# Designing a minibinder for a bacterial Rieske protein

How does a small helical protein grip a surface that is both greasy and charged? The site on this target, a bacterial Rieske domain-containing protein, mixes hydrophobic side chains with acids, bases and exposed loop backbone. A binder has to cover the nonpolar parts while offering partners to the polar groups it takes away from water. Every structure and binding outcome here is computed, and none is measured.

Target sequence: MQRRNFLRLCAASAASGAAPALAADATAHFYARARLVDDSGAPLHARSIAPHRNLVFHYPYATTPCFLLNLGRPAIGATRLRTADRRDYAWQGGVGAGRSIVAYSAICAHQLSYPTREISFISYRRETSARNPHGNVIHCCSEHSQYDPAAGGRVVAGPAPQPLAAILLEHDAASDELVALGTLGGEMFNQFFRKYEFRLALEHTGAARRAVSGSATVTALENYCRQQVKC

Starting binder, 81 residues: MESLADKILKEFKEMLKFYIPNKKFSKKFFKKLRKLIKEFLKTESIEAARKIRKYLSKYVDIDLDDQFIMEILYRVIFENR

Here is the predicted structure of the unmutated complex.
Amino acid sequence: MQRRNFLRLCAASAASGAAPALAADATAHFYARARLVDDSGAPLHARSIAPHRNLVFHYPYATTPCFLLNLGRPAIGATRLRTADRRDYAWQGGVGAGRSIVAYSAICAHQLSYPTREISFISYRRETSARNPHGNVIHCCSEHSQYDPAAGGRVVAGPAPQPLAAILLEHDAASDELVALGTLGGEMFNQFFRKYEFRLALEHTGAARRAVSGSATVTALENYCRQQVKC
Amino acid sequence: MESLADKILKEFKEMLKFYIPNKKFSKKFFKKLRKLIKEFLKTESIEAARKIRKYLSKYVDIDLDDQFIMEILYRVIFENR
């Protein structure tokens, strides 16, 4: 009897170009595929993503926001990371021709702050600050968790107990299009839905956990959110 | 003319009514809440919003966070700037 789970993992991982590593990774979770598209519904091309810009899309659920970033340089390659419950995993780096395109859950791993239409405590910051002398971090201003997007969302400062979950992206070299396939690392989705249950049900007409499939619209954070908190 | 603090207080009253529709709150509760809102308006800081969250958490069983409190504050502030 064929091992259906292995075949399913290999097929999804082959699309990402990391089949053997992802097939063995206990922190990998594959969801419905979603092509990243712009506001007009046209496929987003990796080369069109400006460096250091804060971009947001929803994946794998209709209400779970993610950051999409072009680092402007290659991400660090295979990076060893650990979840809060001590599961080890290896992040394989960025995608795109320059290996500079990365995506992460935008749900802060400390206390679940996330970008909303009104305000966001969490965003990518290129600039240095008093709390971040090096810049180029995803920074949550609630309690100052800071994550390195070039190193798999690794915590570099503050109280977060684990990295941001990475969004697994597939880049098609011929079309230059991007597809979200799943997550890698410690998902915060059950805690997120539990914490925000009534708010999300009100805002999304009872469809908060609706799976994203087909496409996911990418929007600049400054158009998505009325205010980004700076710290 | 209704002050910005009073407009914000109305928004908090609507939130409390939505999440805890059967609970009545005292005049003292709203007086203190209004004072904390006025303090927030001076700095618009996370720290001031956190004081509002901590105060509300003493009286309500819903899981509040600082970001949700700031959303309520800025929903009113954005419409009145």
């Amino acid at each position: 009897m064929q091992r259906r789970n292995f075949l399913r993992l290999c097929a999804a991982s082959a699309a990402s170009g990391a089949a053997p590593a992802l097939a063995a990774d206990a922190t990998a979770h594959f969801y419905a595929r979603a092509r990243l598209v712009d506001d007009s519904g046209a496929p987003l091309h990796a080369r069109s993503i400006a460096p250091h810009r804060n971009l947001v899309f929803h994946y794998p659920y209709a209400t779970t926001p993610c950051f999409l970033l072009n680092l402007g340089r290659p991400a660090i390659g295979a990076t060893r990371l650990r979840t809060a419950d001590r599961r080890d995993y290896a992040w394989q780096g960025g995608v795109g021709a320059g290996r500079s395109i990365v995506a992460y859950s935008a749900i802060c791993a400390h206390q679940l702050s996330y970008p909303t239409r009104e305000i966001s405590f969490i965003s990518y910051r290129r600039e240095t600050s008093a709390r971040n002398p090096h810049g180029n971090v995803i920074h949550c201003c609630s309690e100052h968790s800071q994550y390195d997007p070039a190193a798999g969302g690794r915590v570099v400062a503050g109280p977060a107990p684990q990295p941001l979950a990475a969004i697994l992206l597939e880049h098609d070299a011929a079309s230059d299009e991007l597809v979200a396939l799943g997550t890698l690392g410690g998902e915060m989705f059950n805690q997120f839905f539990r914490k925000y249950e009534f708010r999300l049900a009100l805002e999304h007409t009872g469809a908060a956990r609706r799976a994203v499939s087909g496409s996911a619209t990418v929007t600049a954070l400054e158009n998505y959110c009325r205010q980004q908190v700076k710290c | 003319m209704e002050s910005l603090a009073d407009k914000i207080l109305k928004e908090f009253k609507e939130m409390l009514k939505f999440y805890i529709p059967n609970k009545k709150f005292s005049k003292k509760f709203f007086k203190k809440l209004r004072k904390l809102i006025k303090e927030f308006l001076k700095t618009e800081s996370i720290e001031a919003a956190r004081k509002i969250r901590k105060y509300l958490s003493k009286y309500v069983d819903i899981d509040l966070d600082d970001q949700f409190i700031m959303e309520i504050l800025y929903r009113v502030i954005f419409e009145n700037r």

At the start, the binder's fourth helix lies across target Ile119 and Phe121, and its first helix meets target Phe198 and Leu202. Each trial applies swaps to the binder, always building on the best design so far.

Trial 1. With Ile46 to Val, Arg50 to His and Gln67 to Leu, is the binder predicted to bind less well than the start? Prediction: yes, less well. Originally, binder Ile46 rests against target Phe121, Cys141 and Val229, while binder Arg50 and Gln67 hydrogen-bond to the target's backbone. The variant cannot be placed reliably. Leucine's inability to form side-chain hydrogen bonds may contribute, but no swap is isolated. The starting design stays.

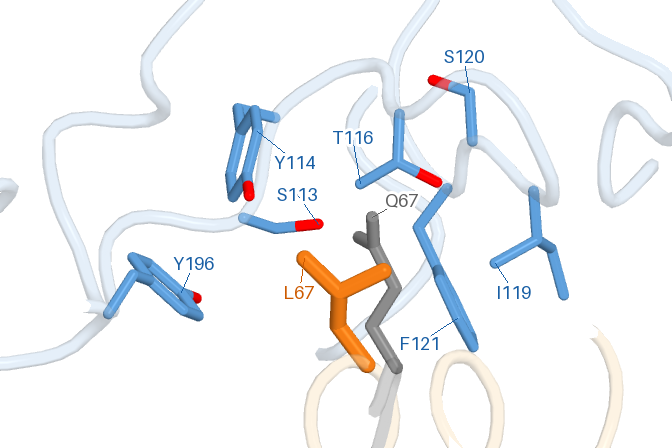
Binder Gln67 to Leu near target Tyr114, Ile119 and Phe121, with the old side chain gray, the new one orange and target residues blue. In every panel, a dashed line is a polar contact in that particular model; only those that persist from model to model count as bonds in the text.

Trial 2. Do Phe68 to Tyr and Phe78 to Asn, both in helix 4, do anything to predicted binding? Prediction: yes, they strengthen it. Binder residue 68 keeps its contact with target Arg199. Binder Asn78 still lies against target Arg226, adding a hydrogen bond from its own backbone to that residue and another to target Glu118. A polar side chain plausibly suits this charged corner, though either swap could be responsible. Both are kept.

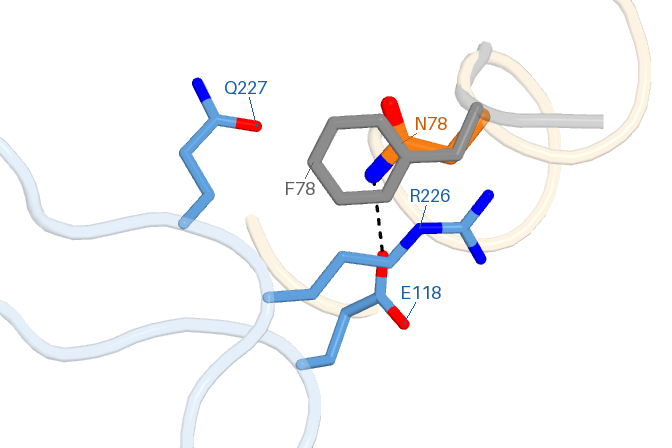
Binder Phe78 to Asn beside target Glu118, Arg226 and Gln227.

Trial 3. Might Asp63 to Asn with Asn78 to Gln be expected to bind more poorly? Prediction: yes, poorer binding is expected. Binder loop residue 63 only grazes target Lys195 in either form. The longer binder Gln78 hydrogen-bonds to target Arg226 and Gln227 but misses Glu118. That exchange does not clearly explain the decline, and both swaps are dropped.

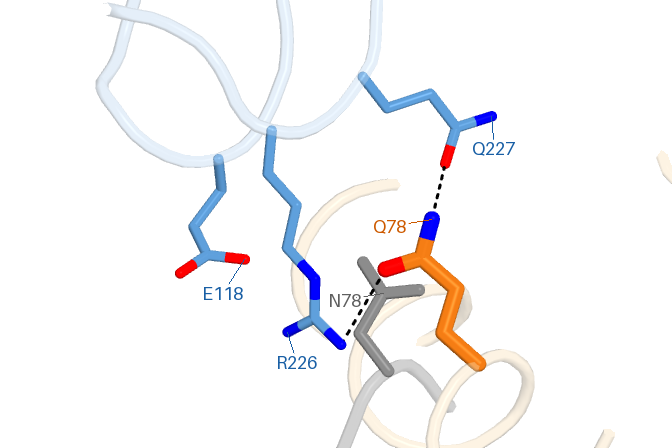
Binder Asn78 to Gln beside target Glu118, Arg226 and Gln227.

Trial 4. Is a variant with Phe18 to Leu and Gln67 to Glu predicted to bind less well? Prediction: yes, far less well. Binder residue 18 makes little contact either way. Binder Glu67 gives up glutamine's hydrogen bond to the backbone of target Tyr114 and bonds to target Ser142, whose backbone loses binder Arg50. A charged group with no hydrogen to donate may suit this loop poorly. Neither swap stays.

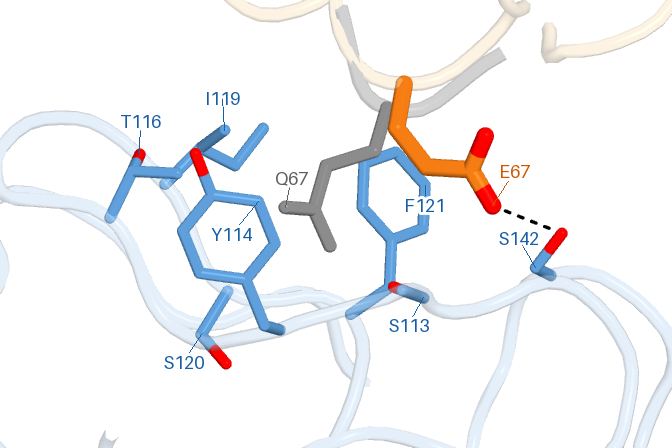
Binder Gln67 to Glu among target Ser113, Tyr114, Phe121 and Ser142.

Trial 5. Does Ile46 to Val alone change modelled binding at all? Prediction: yes, it strengthens it. This helix 3 residue keeps target Phe121 and Cys141 but releases Val229. Elsewhere, binder Gln67 settles against target Tyr114, and binder Asn78 loses its hydrogen bonds. The smaller side chain may let the binder seat differently. Valine is kept, and trial 1's decline now seems to involve its other swaps.

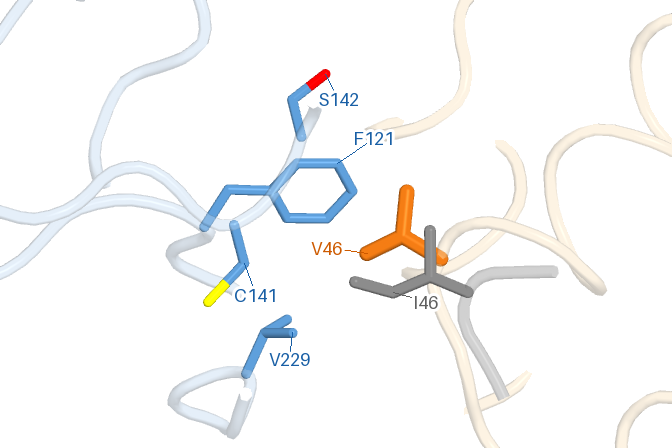
Binder Ile46 to Val near target Phe121, Cys141 and Val229.

Trial 6. Might Glu14 to Lys, Asp65 to Asn, Glu71 to Ser and Arg75 to Lys be expected to weaken binding? Prediction: no, the variant should bind better. Previously unengaged, binder residues 14 and 75 now reach target Phe198 and Glu118, respectively. Binder Asn65 adds hydrogen bonds to target Tyr196 and the backbone of Gln111, and binder Ser71 replaces a salt bridge to target Arg199 with a hydrogen bond. The whole binder shifts, engaging more of helix 1, so credit cannot be divided. All four carry forward.

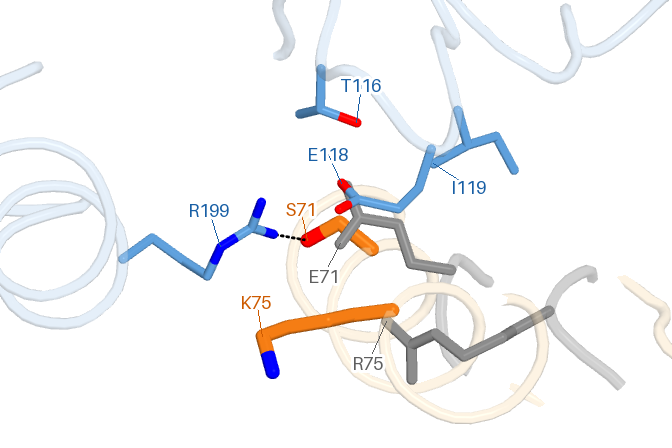
Binder Glu71 to Ser and Arg75 to Lys near target Thr116, Glu118 and Arg199.

Trial 7. Is the Tyr74 to Ala variant predicted to bind less well than the best design so far? Prediction: yes, far less well. From helix 4, the tyrosine covers target Glu118, Ile119 and Gln227, whereas alanine reaches only Glu118. The ring's broad packing surface is the likely loss, and tyrosine stays.

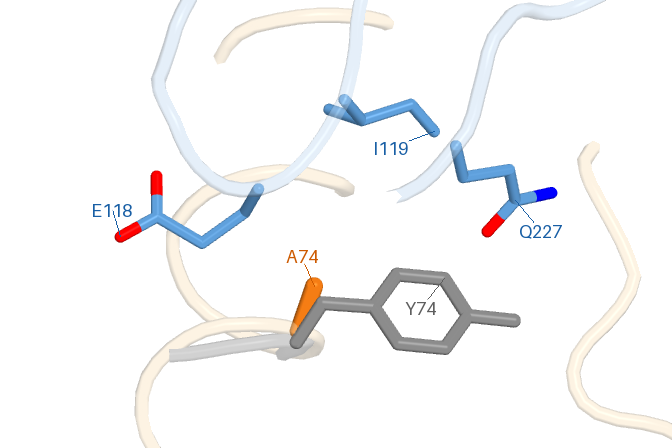
Binder Tyr74 to Ala beside target Glu118, Ile119 and Gln227.

Trial 8. Does Asn65 to Gln do anything to computed binding? Prediction: yes, it weakens it. This loop residue still hydrogen-bonds to target Gln111 and Tyr196, but leaves target Lys195 for Ser113, and binder Gln67 stops packing against target Tyr114. With the amide unchanged, the extra length is the probable cause. Asparagine stays.

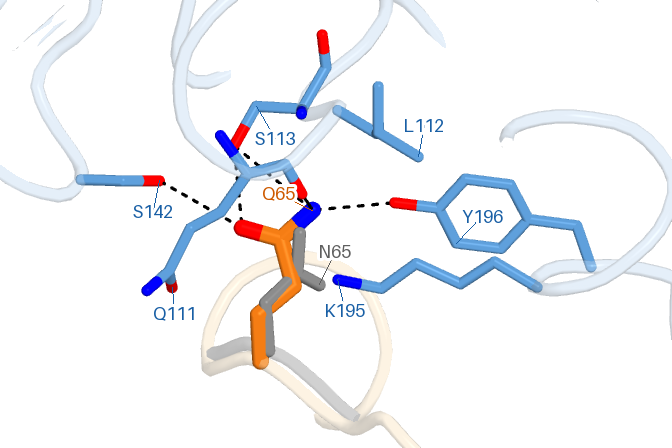
Binder Asn65 to Gln among target Gln111, Ser113, Lys195 and Tyr196.

Trial 9. Should we expect poorer binding from Phe18 to Val, Arg50 to Leu and Asn65 to Arg? Prediction: yes, much poorer. Beforehand, binder Phe18 lies against target Glu197 and Phe198, and binder Arg50 brushes target Ser142. No trustworthy arrangement emerges for the variant, so its contacts are unknown. Arginine may be too long for asparagine's niche, and valine offers less surface than phenylalanine. All three are discarded.

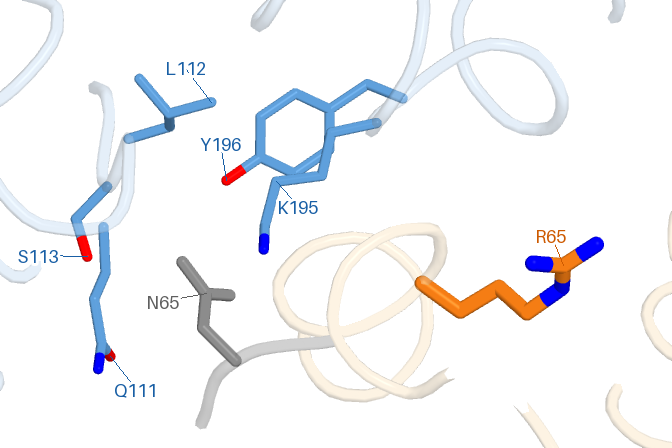
Binder Asn65 to Arg, overlaid on the earlier design's pose, near target Gln111, Lys195 and Tyr196.

Trial 10. With Asp63 to Asn, Asn65 to Lys and Asp66 to Tyr, is the binder predicted to bind less well? Prediction: yes, by a wide margin. In the best design so far, binder Asp63 forms a salt bridge with target Lys195, and binder Asp66 touches target Phe121. The variant's placement is uncertain, but removing acids and adding a base near that target lysine could be unfavorable. None is kept.

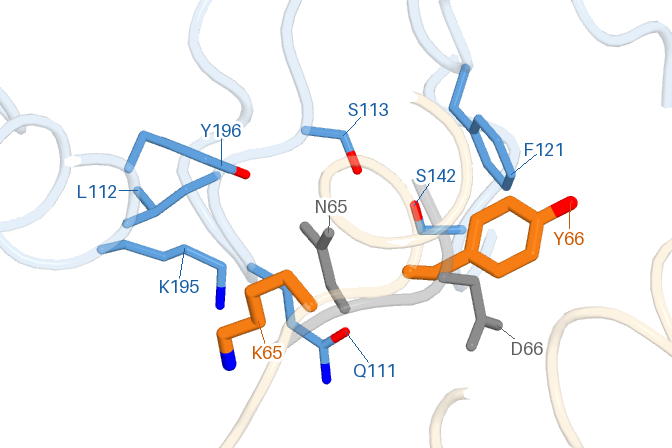
Binder Asn65 to Lys and Asp66 to Tyr, overlaid on the earlier design's pose, near target Phe121, Lys195 and Tyr196.

Trial 11. Do Glu11 to Lys, Tyr19 to Ile and Tyr68 to Arg affect predicted binding? Prediction: yes, they weaken it greatly. Before the swaps, binder Glu11 skims target Phe198 and Leu202, binder Tyr19 hydrogen-bonds to the backbone of target Lys195 and Phe198, and binder Tyr68 leans on target Tyr196. The new complex is too uncertain to read. Losing the tyrosines or adding positive charge near a basic stretch could each matter, and the set is dropped.

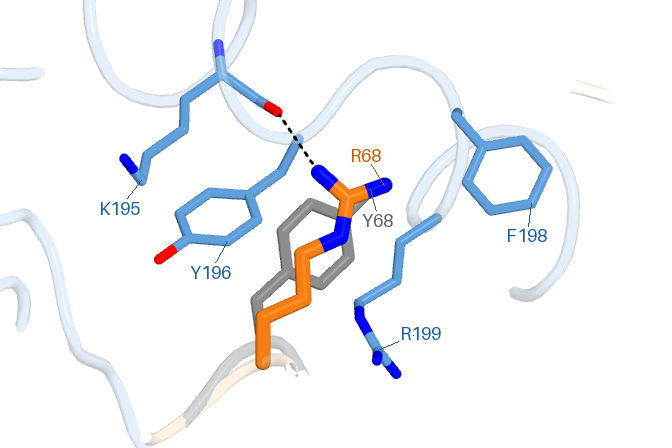
Binder Tyr68 to Arg near target Lys195, Tyr196 and Arg199.

Trial 12. Might Phe18 to Trp, Arg50 to His, Gln67 to Asn and Asn78 to Val be expected to bind more poorly? Prediction: yes, far poorer binding is expected. Binder Trp18 extends to target Ala201, binder Asn67 adds hydrogen bonds to the target's backbone, and binder Val78 retains target Arg226. Binder residue 50 loses its faint contact, and binder Asn65 leaves target Lys195. These contacts do not explain so large a fall. No swap is kept.

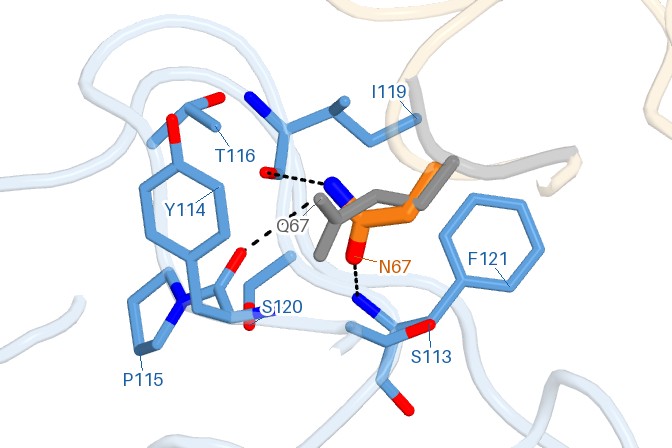
Binder Gln67 to Asn among target Ser113, Tyr114, Ile119 and Phe121.

Trial 13. Is the Met70 to Leu variant modelled to bind less well? Prediction: yes, less well. Both side chains sit against target Ile119 and Phe121, but with leucine, neighboring binder Tyr74 loses target Ile119. The branched side chain may fit less comfortably than flexible methionine, which stays.

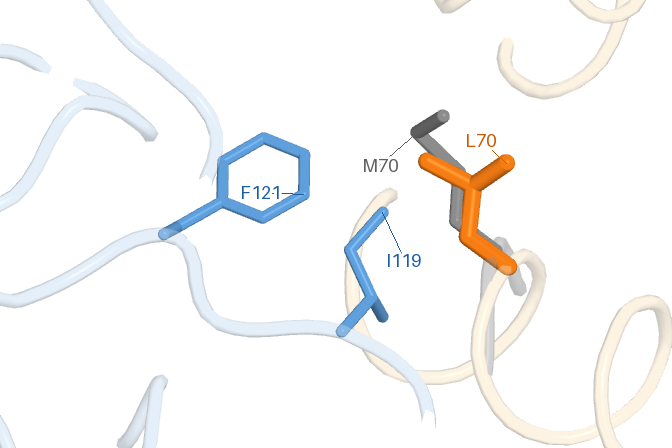
Binder Met70 to Leu beside target Ile119 and Phe121.

Trial 14. Do Glu11 to Leu, Glu44 to Lys and Arg81 to Glu alter predicted binding? Prediction: yes, they strengthen it. Binder Leu11 packs against target Phe198 and Leu202, which glutamate only skimmed. Binder residue 81, previously free, forms a salt bridge with target Arg226, while binder residue 44 remains off the interface. Binder Lys75 also pairs with target Glu203. Better hydrophobic and charge matching may both help, and all three swaps carry forward.

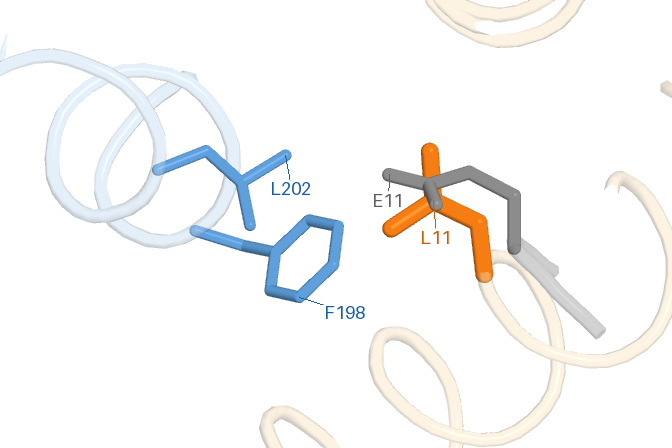
Binder Glu11 to Leu beside target Phe198 and Leu202.

Trial 15. Might Lys75 to Arg be expected to bind more poorly? Prediction: no, binding should be similar. Either base touches target Glu118 and Leu202 and pairs with target Glu203. Arginine also approaches the like charge of target Arg199, with no evident net cost. Lysine stays.

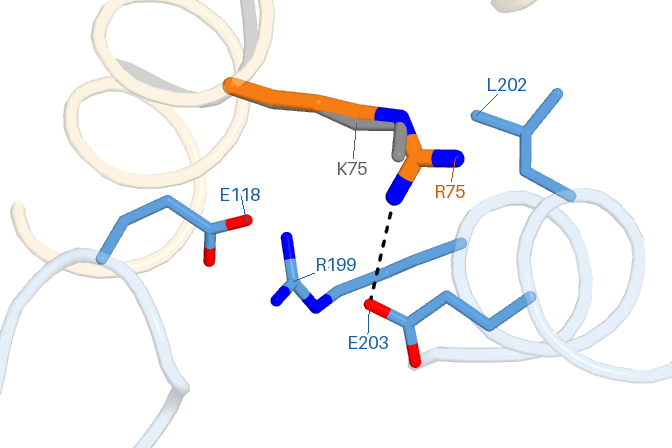
Binder Lys75 to Arg among target Glu118, Arg199, Leu202 and Glu203.

Trial 16. Is a variant with Ile69 to Val and Ile72 to Leu predicted to bind less well? Prediction: no, it should bind better. In helix 4, binder residue 69 has no lasting target contact in either form, and binder residue 72 keeps target Phe198. Binder Tyr19 regains its hydrogen bond to that residue's backbone, and binder Asp63 its salt bridge to target Lys195, suggesting subtle repacking. Both swaps are kept.

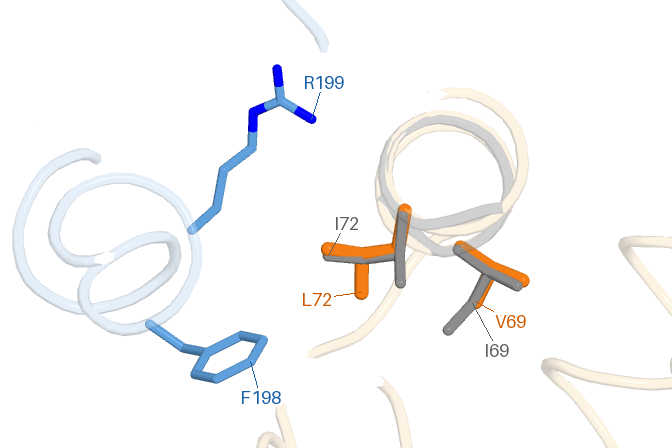
Binder Ile72 to Leu and Ile69 to Val with target Phe198 and Arg199.

Trial 17. Do Leu64 to Tyr and Lys75 to Arg do anything to computed binding? Prediction: yes, they weaken it. Binder loop residue 64 moves its glancing contact from target Lys195 to Gln111, and binder Asp63 and Tyr68 stop packing against that lysine. Binder Arg75 repeats its contacts from the neutral trial 15, making the tyrosine the likelier cause. Neither is kept.

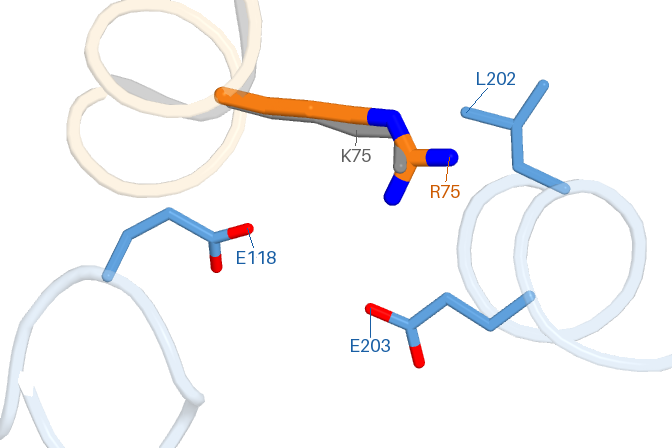
Binder Lys75 to Arg beside target Glu118, Leu202 and Glu203.

The best design overall comes from trial 16 and also carries the swaps of trials 2, 5, 6 and 14. It is predicted to bind far better than the start, with a confidently modelled interface.

Final binder: MESLADKILKLFKKMLKFYIPNKKFSKKFFKKLRKLIKEFLKTKSVEAARKIRKYLSKYVDIDLNDQYVMSLLYKVINENE

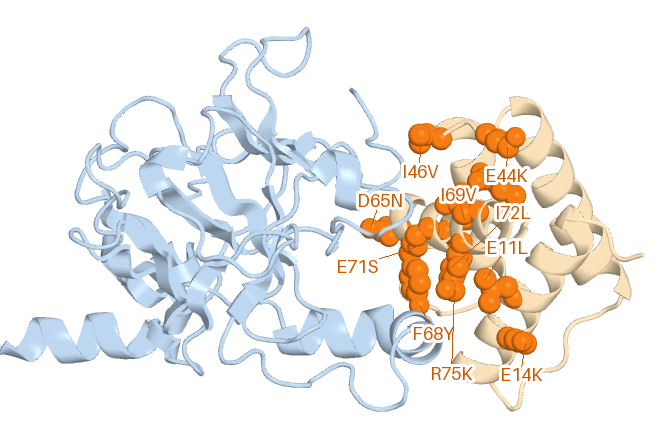
The final complex, with the target pale blue, the binder pale orange and side chains that differ from the start as orange spheres.

So what does this target want? The predictions favor covering both hydrophobic patches. Target Phe198 is surrounded by binder Leu11, Lys14, Met15, Phe18, Tyr19 and Leu72, mostly nonpolar or aromatic side chains. Around target Ile119 and Phe121, single swaps support a compact valine at binder position 46, a flexible methionine at 70 and a large tyrosine ring at 74.

Between the patches, the predictions favor neutral hydrogen-bonding side chains: binder Asn65 and Gln67 against the target's loop backbone, and binder Ser71 and Tyr68 beside target Arg199. At the edges they favor opposite charges, with binder Asp63 facing target Lys195, binder Glu81 facing target Arg226, and either lysine or arginine at binder position 75 facing target Glu203. Most of these polar preferences come from grouped swaps and are less certain.

In the binder, the predictions argue against trimming Tyr74, replacing Met70 with leucine or lengthening Asn65. More tentatively, they disfavor replacing Gln67, removing the tyrosines at 19 and 68, or putting a bulky ring at 64.